Target, a nucleotidyltransferase domain-containing protein from a Deltaproteobacteria bacterium: MNRIKVYTATEEEKTEIQNKIRTLLKKERKIVFAFLHGSFLSDTPFRDIDIGILVEEISPSEYYNYEFELSEKIRSAINVPYDVDVKVINKAPLSFRFHVIRGRAIYSKDPELIDEYIISTARFYFDIQPLRRRYILEQD

Starting nanobody: QVQLQESGGGLVQAGGSLRLSCAASGNTFSTLTMGWYRQAPGKEREFVAAINYFGDTRYADSVKGRFTISRDNAKNTVYLQMNSLKPEDTAVYYCASGLNRYWGQGTQVTVSS

Here is the predicted structure of the unmutated complex.
Amino acid sequence: MNRIKVYTATEEEKTEIQNKIRTLLKKERKIVFAFLHGSFLSDTPFRDIDIGILVEEISPSEYYNYEFELSEKIRSAINVPYDVDVKVINKAPLSFRFHVIRGRAIYSKDPELIDEYIISTARFYFDIQPLRRRYILEQD
Amino acid sequence: QVQLQESGGGLVQAGGSLRLSCAASGNTFSTLTMGWYRQAPGKEREFVAAINYFGDTRYADSVKGRFTISRDNAKNTVYLQMNSLKPEDTAVYYCASGLNRYWGQGTQVTVSS
Repeated sequence: MNRIKVYTATEEEKTEIQNKIRTLLKKERKIVFAFLHGSFLSDTPFRDIDIGILVEEISPSEYYNYEFELSEKIRSAINVPYDVDVKVINKAPLSFRFHVIRGRAIYSKDPELIDEYIISTARFYFDIQPLRRRYILEQD
Repeated sequence: QVQLQESGGGLVQAGGSLRLSCAASGNTFSTLTMGWYRQAPGKEREFVAAINYFGDTRYADSVKGRFTISRDNAKNTVYLQMNSLKPEDTAVYYCASGLNRYWGQGTQVTVSS
């Protein structure tokens, strides 16, 4: 049974890593915006760096290849012992996209577009119809 | 800047069907979320259905099971298939996008009994 390796890092180290990631993402023409998410953002131990990206000009059949190549490119550039896990969110389930937007926006081509994405994702996730929303809130 | 153009409205008998279209100007990501609202004479504008670029949908309870919203991202166009129409569905139907910042001119739907 393989042991799961976990890591810790100081806030200064995490900030430096995030800056390197941001610099690399700015060079990726096909990325519309990106979020950092998962336990790397918290004070808990983590296994990897999770990055959710919205892309353009990539067909769904190529998402896996792009995710793999970008993950390796970022990992090489930041030179750390833990993995980078890039996921394209264009066709991800709504619950996952909601998890991603609760992270940290680290890059966007267009501030208004990433803001619309955040608001829209939350709105669809919570289903803001008056009757259904009222029922949900009353279930505390 | 987004321009929205509705089409497909008209007169139909109760129990009939219509399909509305809303074409949006701009590139693929100019409008992430699009929706339909309707307003009957003397009533407030009410939500009908919404769809985002990713295929998530929402419906008002009054139209669930009868109306279907869909989207063609390549054409930047959203559709509303309205089946089993009732006289109470009579209204001007408006397309909206950009968190309701942009609105079309509206298209009349009239359902006769």

Residues are numbered sequentially along each chain, without an antibody numbering scheme. All structures and outcomes below were computed, and none was checked in an experiment.

The site was largely helical, including target Leu94, Arg97 and a stretch from Glu112 to Asp127, with neighboring strands and loops supplying residues such as Val32, Leu54 and Asn90. The nanobody's CDR1 lay against Leu113, Glu116 and Ser120, its CDR2 spanned Asn90, Arg97 and Phe124, and its CDR3 reached Glu116 and Ile119. Each variant was compared with the parent sequence, meaning the best design up to that point.

The first variant, R101Q in CDR3, was predicted to diminish binding. Arg101 had only grazed target Glu112 and Glu116, yet with glutamine there the nanobody could not be placed confidently. The positive charge may have helped near these acidic residues even without a steady salt bridge.

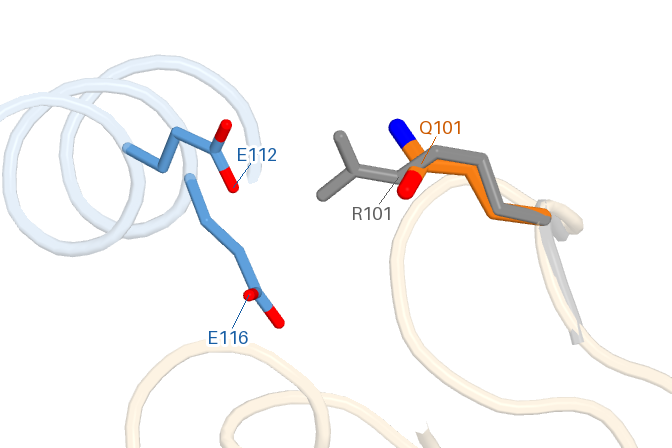
R101Q overlaid on the parent's pose near target Glu112 and Glu116, with the old side chain gray, the new one orange and target residues blue. Only one of the repeated predictions is pictured each time, with dashes for its possible hydrogen bonds; some don't hold up in repeat predictions, and the text doesn't count them.

G98P, also in CDR3, gave a poorer predicted binder. Gly98 made only a glancing contact with target Glu116, and no reliable pose emerged for the proline variant. Glycine takes little room and allows backbone angles that other residues resist, so the loop may have needed either property.

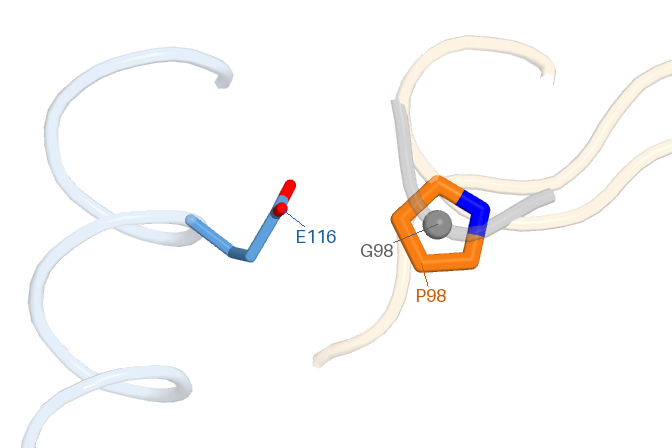
G98P beside target Glu116.

In CDR2, Y53N was predicted to destabilize the complex. Tyr53 had no consistent contact with the target, but replacing it left the binding mode uncertain. The contacts did not explain this result.

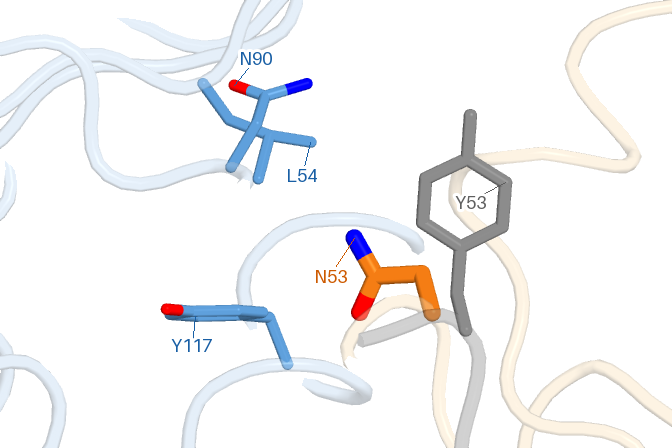
Y53N with target Leu54, Asn90 and Tyr117.

The CDR2 change D56F was predicted to diminish binding. Asp56 had formed a salt bridge with target Arg97 while resting against Leu94 and Phe124. Phenylalanine might suit those two hydrophobic neighbors, but it cannot supply the countercharge to arginine, and the variant had no convincing pose.

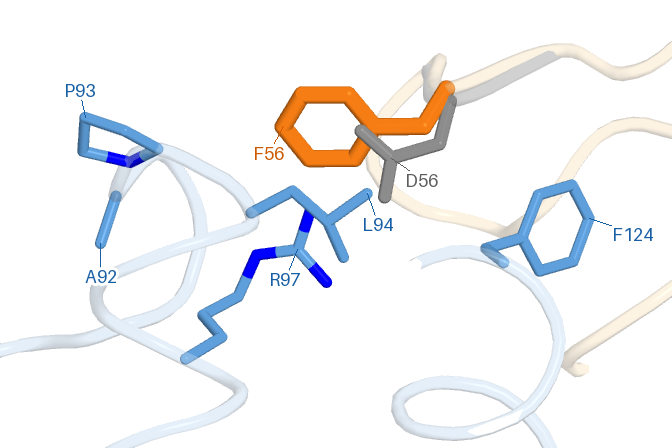
D56F overlaid on the parent's pose, with target Leu94, Arg97 and Phe124.

D56N, at the same position, was a poorer predicted binder. Asparagine keeps nearly the size and shape of aspartate but is neutral. Since the pose again became uncertain, the charge pairing with target Arg97 probably mattered more than shape alone.

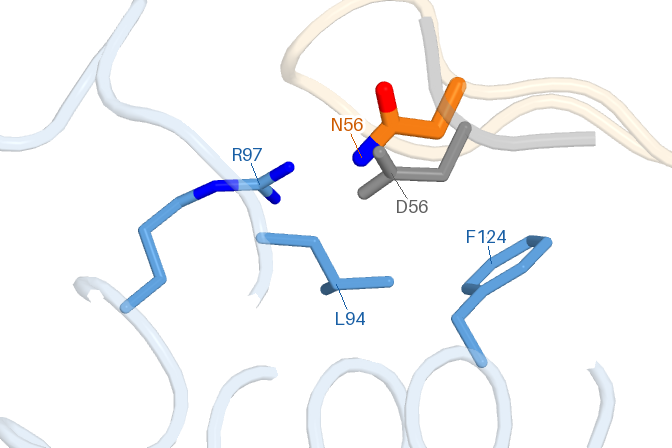
D56N with target Leu94, Arg97 and Phe124.

N52S, in CDR2, was predicted to boost binding greatly. Both asparagine and serine sat against target Phe124, so no new partner at this position accounted for the gain. One possibility is that the smaller polar side chain let the loop settle more comfortably against the aromatic ring. This variant became the parent sequence.

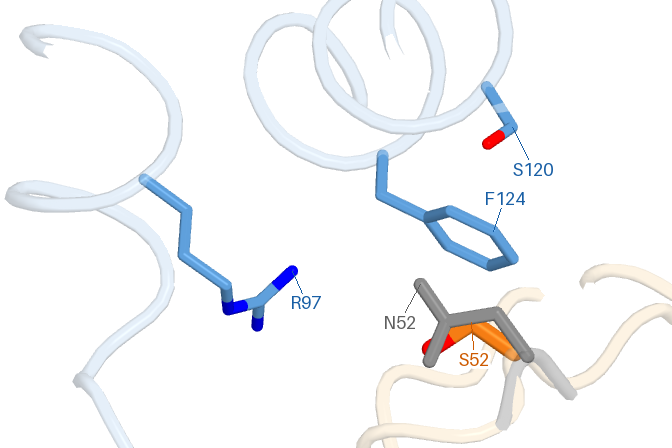
N52S with target Arg97, Ser120 and Phe124.

On that background, R58Y in CDR2 was predicted to destabilize the complex. Arg58 lay against target Phe124 and Asp127. Tyrosine kept the Asp127 contact but traded Phe124 for Leu131, the pose shifted, and nanobody Phe29 lost touch with target Glu56. The rigid ring apparently fitted this spot less well than the long arginine side chain.

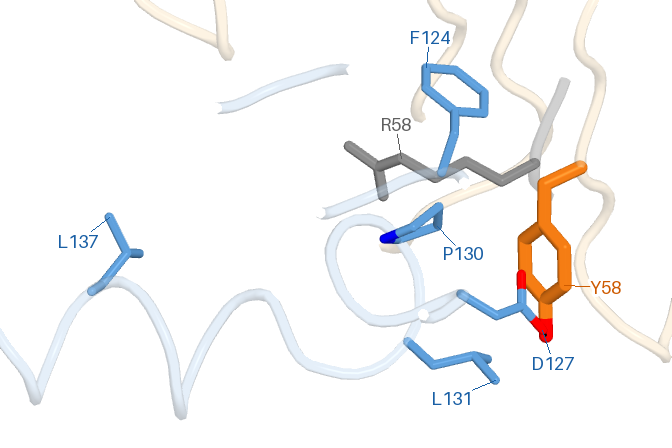
R58Y with target Phe124, Asp127 and Leu131.

With S52I, the nanobody was a far poorer predicted binder. Serine had fitted against target Phe124, whereas the isoleucine variant could not be positioned with confidence. A hydrophobic residue can look attractive beside phenylalanine, but the order of serine, then asparagine, then isoleucine suggested a tight space suited to a small polar group.

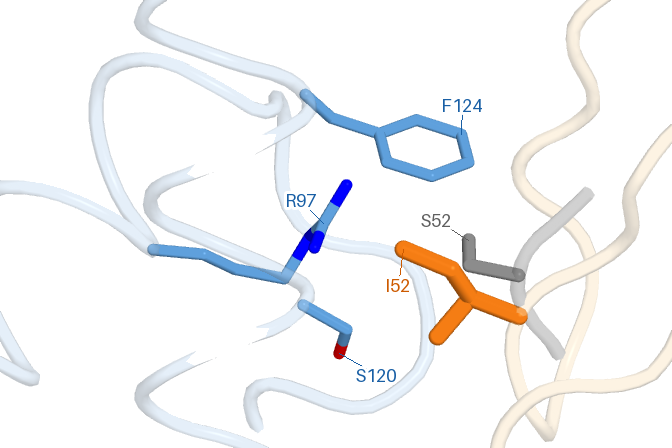
S52I with target Arg97, Ser120 and Phe124.

R58K was predicted to diminish binding. Lysine preserved the positive charge and touched the same target residues, Phe124 and Asp127, so the contacts offered no clear cause. Taken with the tyrosine variant, this hinted that arginine's combination of reach, charge and a flat guanidinium group suited the position.

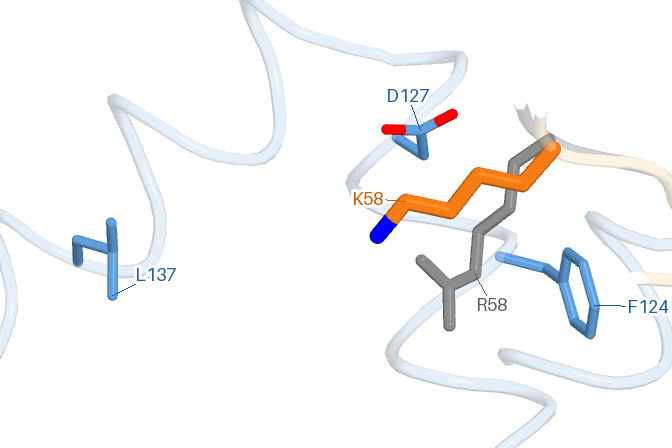
R58K with target Phe124 and Asp127.

D56R was predicted to destabilize the complex severely. It put a long, positive side chain where aspartate had paired with target Arg97, and no dependable pose was found. Replacing attraction with repulsion was a likely cause, perhaps compounded by crowding near target Leu94 and Phe124.

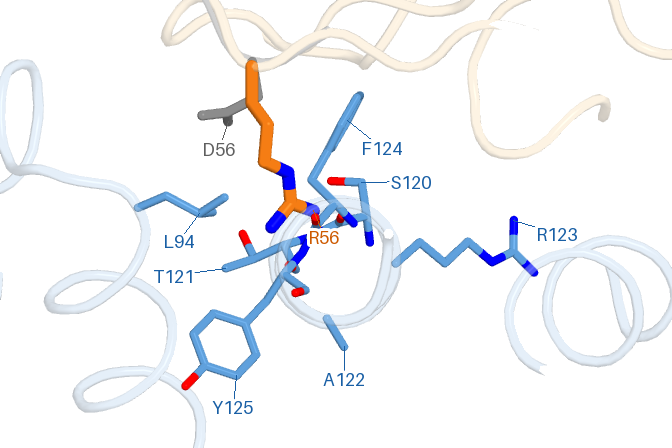
D56R overlaid on the parent's pose, with target Leu94, Arg123 and Phe124.

The CDR3 change G98Y yielded a much poorer predicted binder. A large aromatic side chain replaced the glycine that had brushed target Glu116, and the nanobody's placement became unclear. As with proline, the loop seemed to lack either the room or the backbone freedom to accept it.

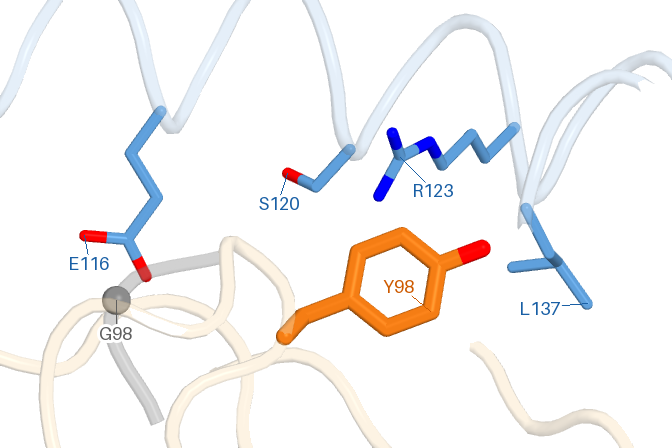
G98Y overlaid on the parent's pose, with target Glu116, Ser120 and Arg123.

L32R, in CDR1, left predicted binding about the same. Leu32 had nestled against target Leu113, Glu116 and Tyr117, with a backbone hydrogen bond to Glu116. Arginine formed salt bridges with Glu112 and Glu116 and still touched Leu113, but gave up Tyr117 and the backbone bond.

Elsewhere, nanobody Thr31 met target Leu54, while nanobody Arg101 and Tyr102 engaged target Glu112. However, nanobody Phe29 parted from target Leu54 and Glu56, and nanobody Ala50 from target Phe124. The gains and losses appeared to cancel, and the parent sequence kept its leucine.

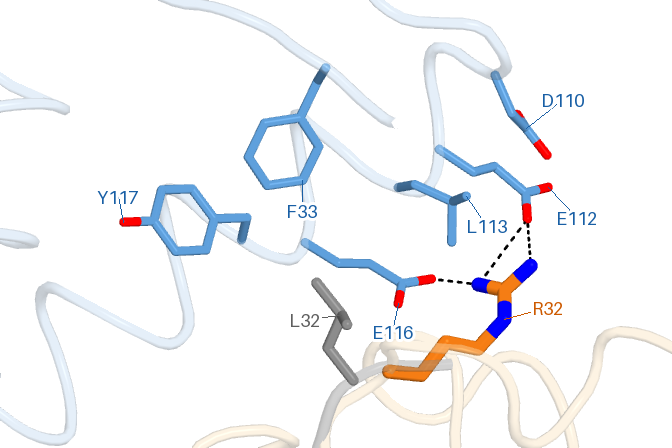
L32R with target Glu112, Leu113, Glu116 and Tyr117.

Next door in CDR1, T33E was predicted to boost binding. Thr33 had made a backbone hydrogen bond to target Glu116, a hydrogen bond to Ser120 and a contact with Phe124. Glutamate retained all of these, packed against Ser120 and reached Arg123 to form a salt bridge. Nanobody Tyr53 also gained a hydrogen bond to target Asn90. Adding a charge pair while preserving the existing contacts plausibly explained the improvement, and the variant carrying N52S and T33E became the parent sequence.

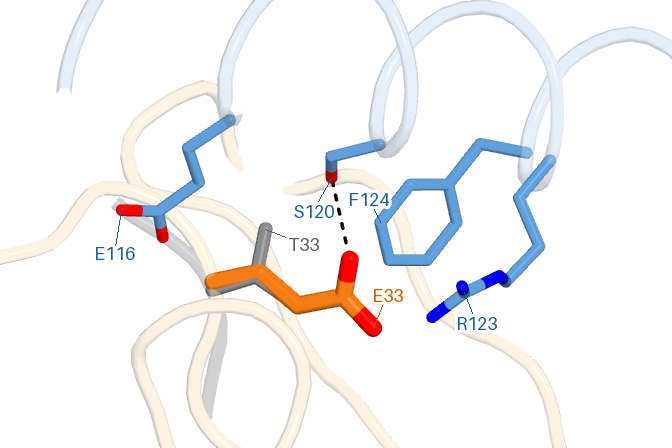
T33E with target Glu116, Ser120, Arg123 and Phe124.

F54L, in CDR2, was predicted to diminish binding sharply. The nanobody's Phe54 had packed among target Leu54, Asn90, Arg97 and Tyr117. Leucine kept Asn90 and Arg97 and picked up Lys91, but lost the target's Leu54 and Tyr117. Although nanobody Phe29 gained a contact with target Leu113, the hydrogen bonds from nanobody Thr31, Leu32 and Glu33 to target Glu116 disappeared. The larger ring therefore seemed both to fill a partly hydrophobic recess and to help keep CDR1 seated.

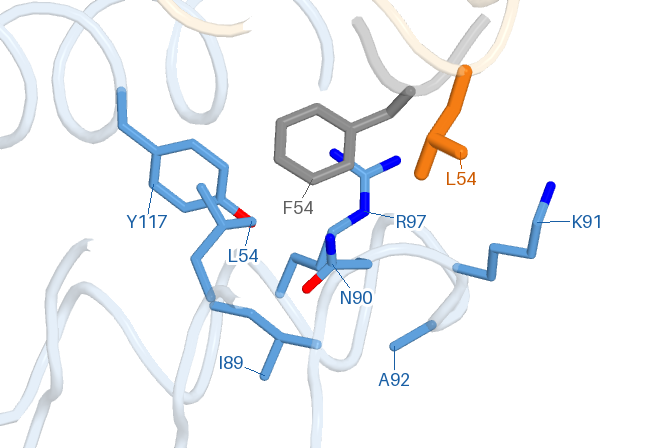
F54L with target Leu54, Asn90, Lys91, Arg97 and Tyr117.

D56I was a far poorer predicted binder. Isoleucine offered a hydrophobic surface to target Leu94 and Phe124 but no charge for Arg97, and the model settled on no trustworthy pose. Every replacement tried at this position had removed the negative charge, which pointed to the salt bridge as their common loss.

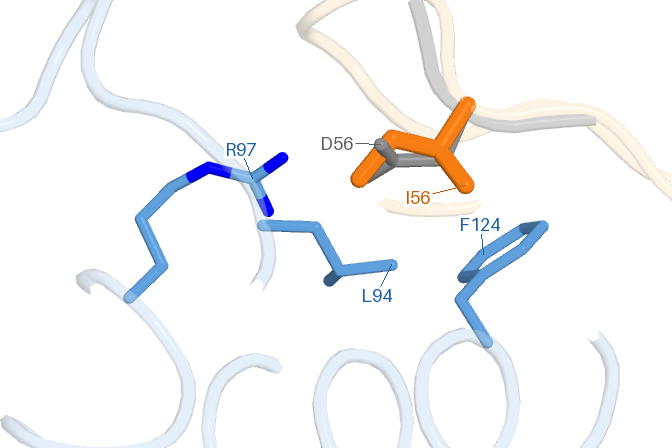
D56I overlaid on the parent's pose, with target Leu94, Arg97 and Phe124.

The best design overall carried T33E and N52S. It was a far better predicted binder than the starting nanobody, and its interface was modelled with confidence.

Final nanobody: QVQLQESGGGLVQAGGSLRLSCAASGNTFSTLEMGWYRQAPGKEREFVAAISYFGDTRYADSVKGRFTISRDNAKNTVYLQMNSLKPEDTAVYYCASGLNRYWGQGTQVTVSS

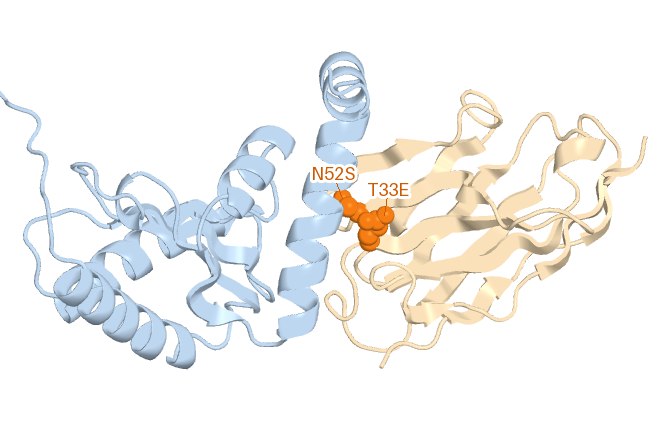
The whole final complex, with the target pale blue, the nanobody pale orange and the side chains changed by T33E and N52S as orange spheres.

Against this target, the predictions favored acidic side chains facing its two interface arginines, with nanobody Asp56 paired to Arg97 and Glu33 to Arg123. Around target Phe124 they favored a small polar serine at nanobody position 52 and arginine at 58, even though Arg58 ended up close to the like charge of target Arg123. They also favored phenylalanine at position 54, large enough to reach target Leu54 and Tyr117.

The rest of the modelled interface rested on hydrogen bonds from nanobody positions 31 to 33 to target Glu116, flanked by hydrophobic packing from nanobody Phe29, Leu32 and Leu99. Position 32 tolerated arginine without a net gain, and positions 29, 31 and 99 were not varied. The predictions argued against removing the negative charge at 56, adding bulk at 52, or shrinking the ring at 54 to leucine. They also favored keeping nanobody Tyr53, Gly98 and Arg101, whose replacements lowered predicted binding even though these residues had at first made little or no contact with the target.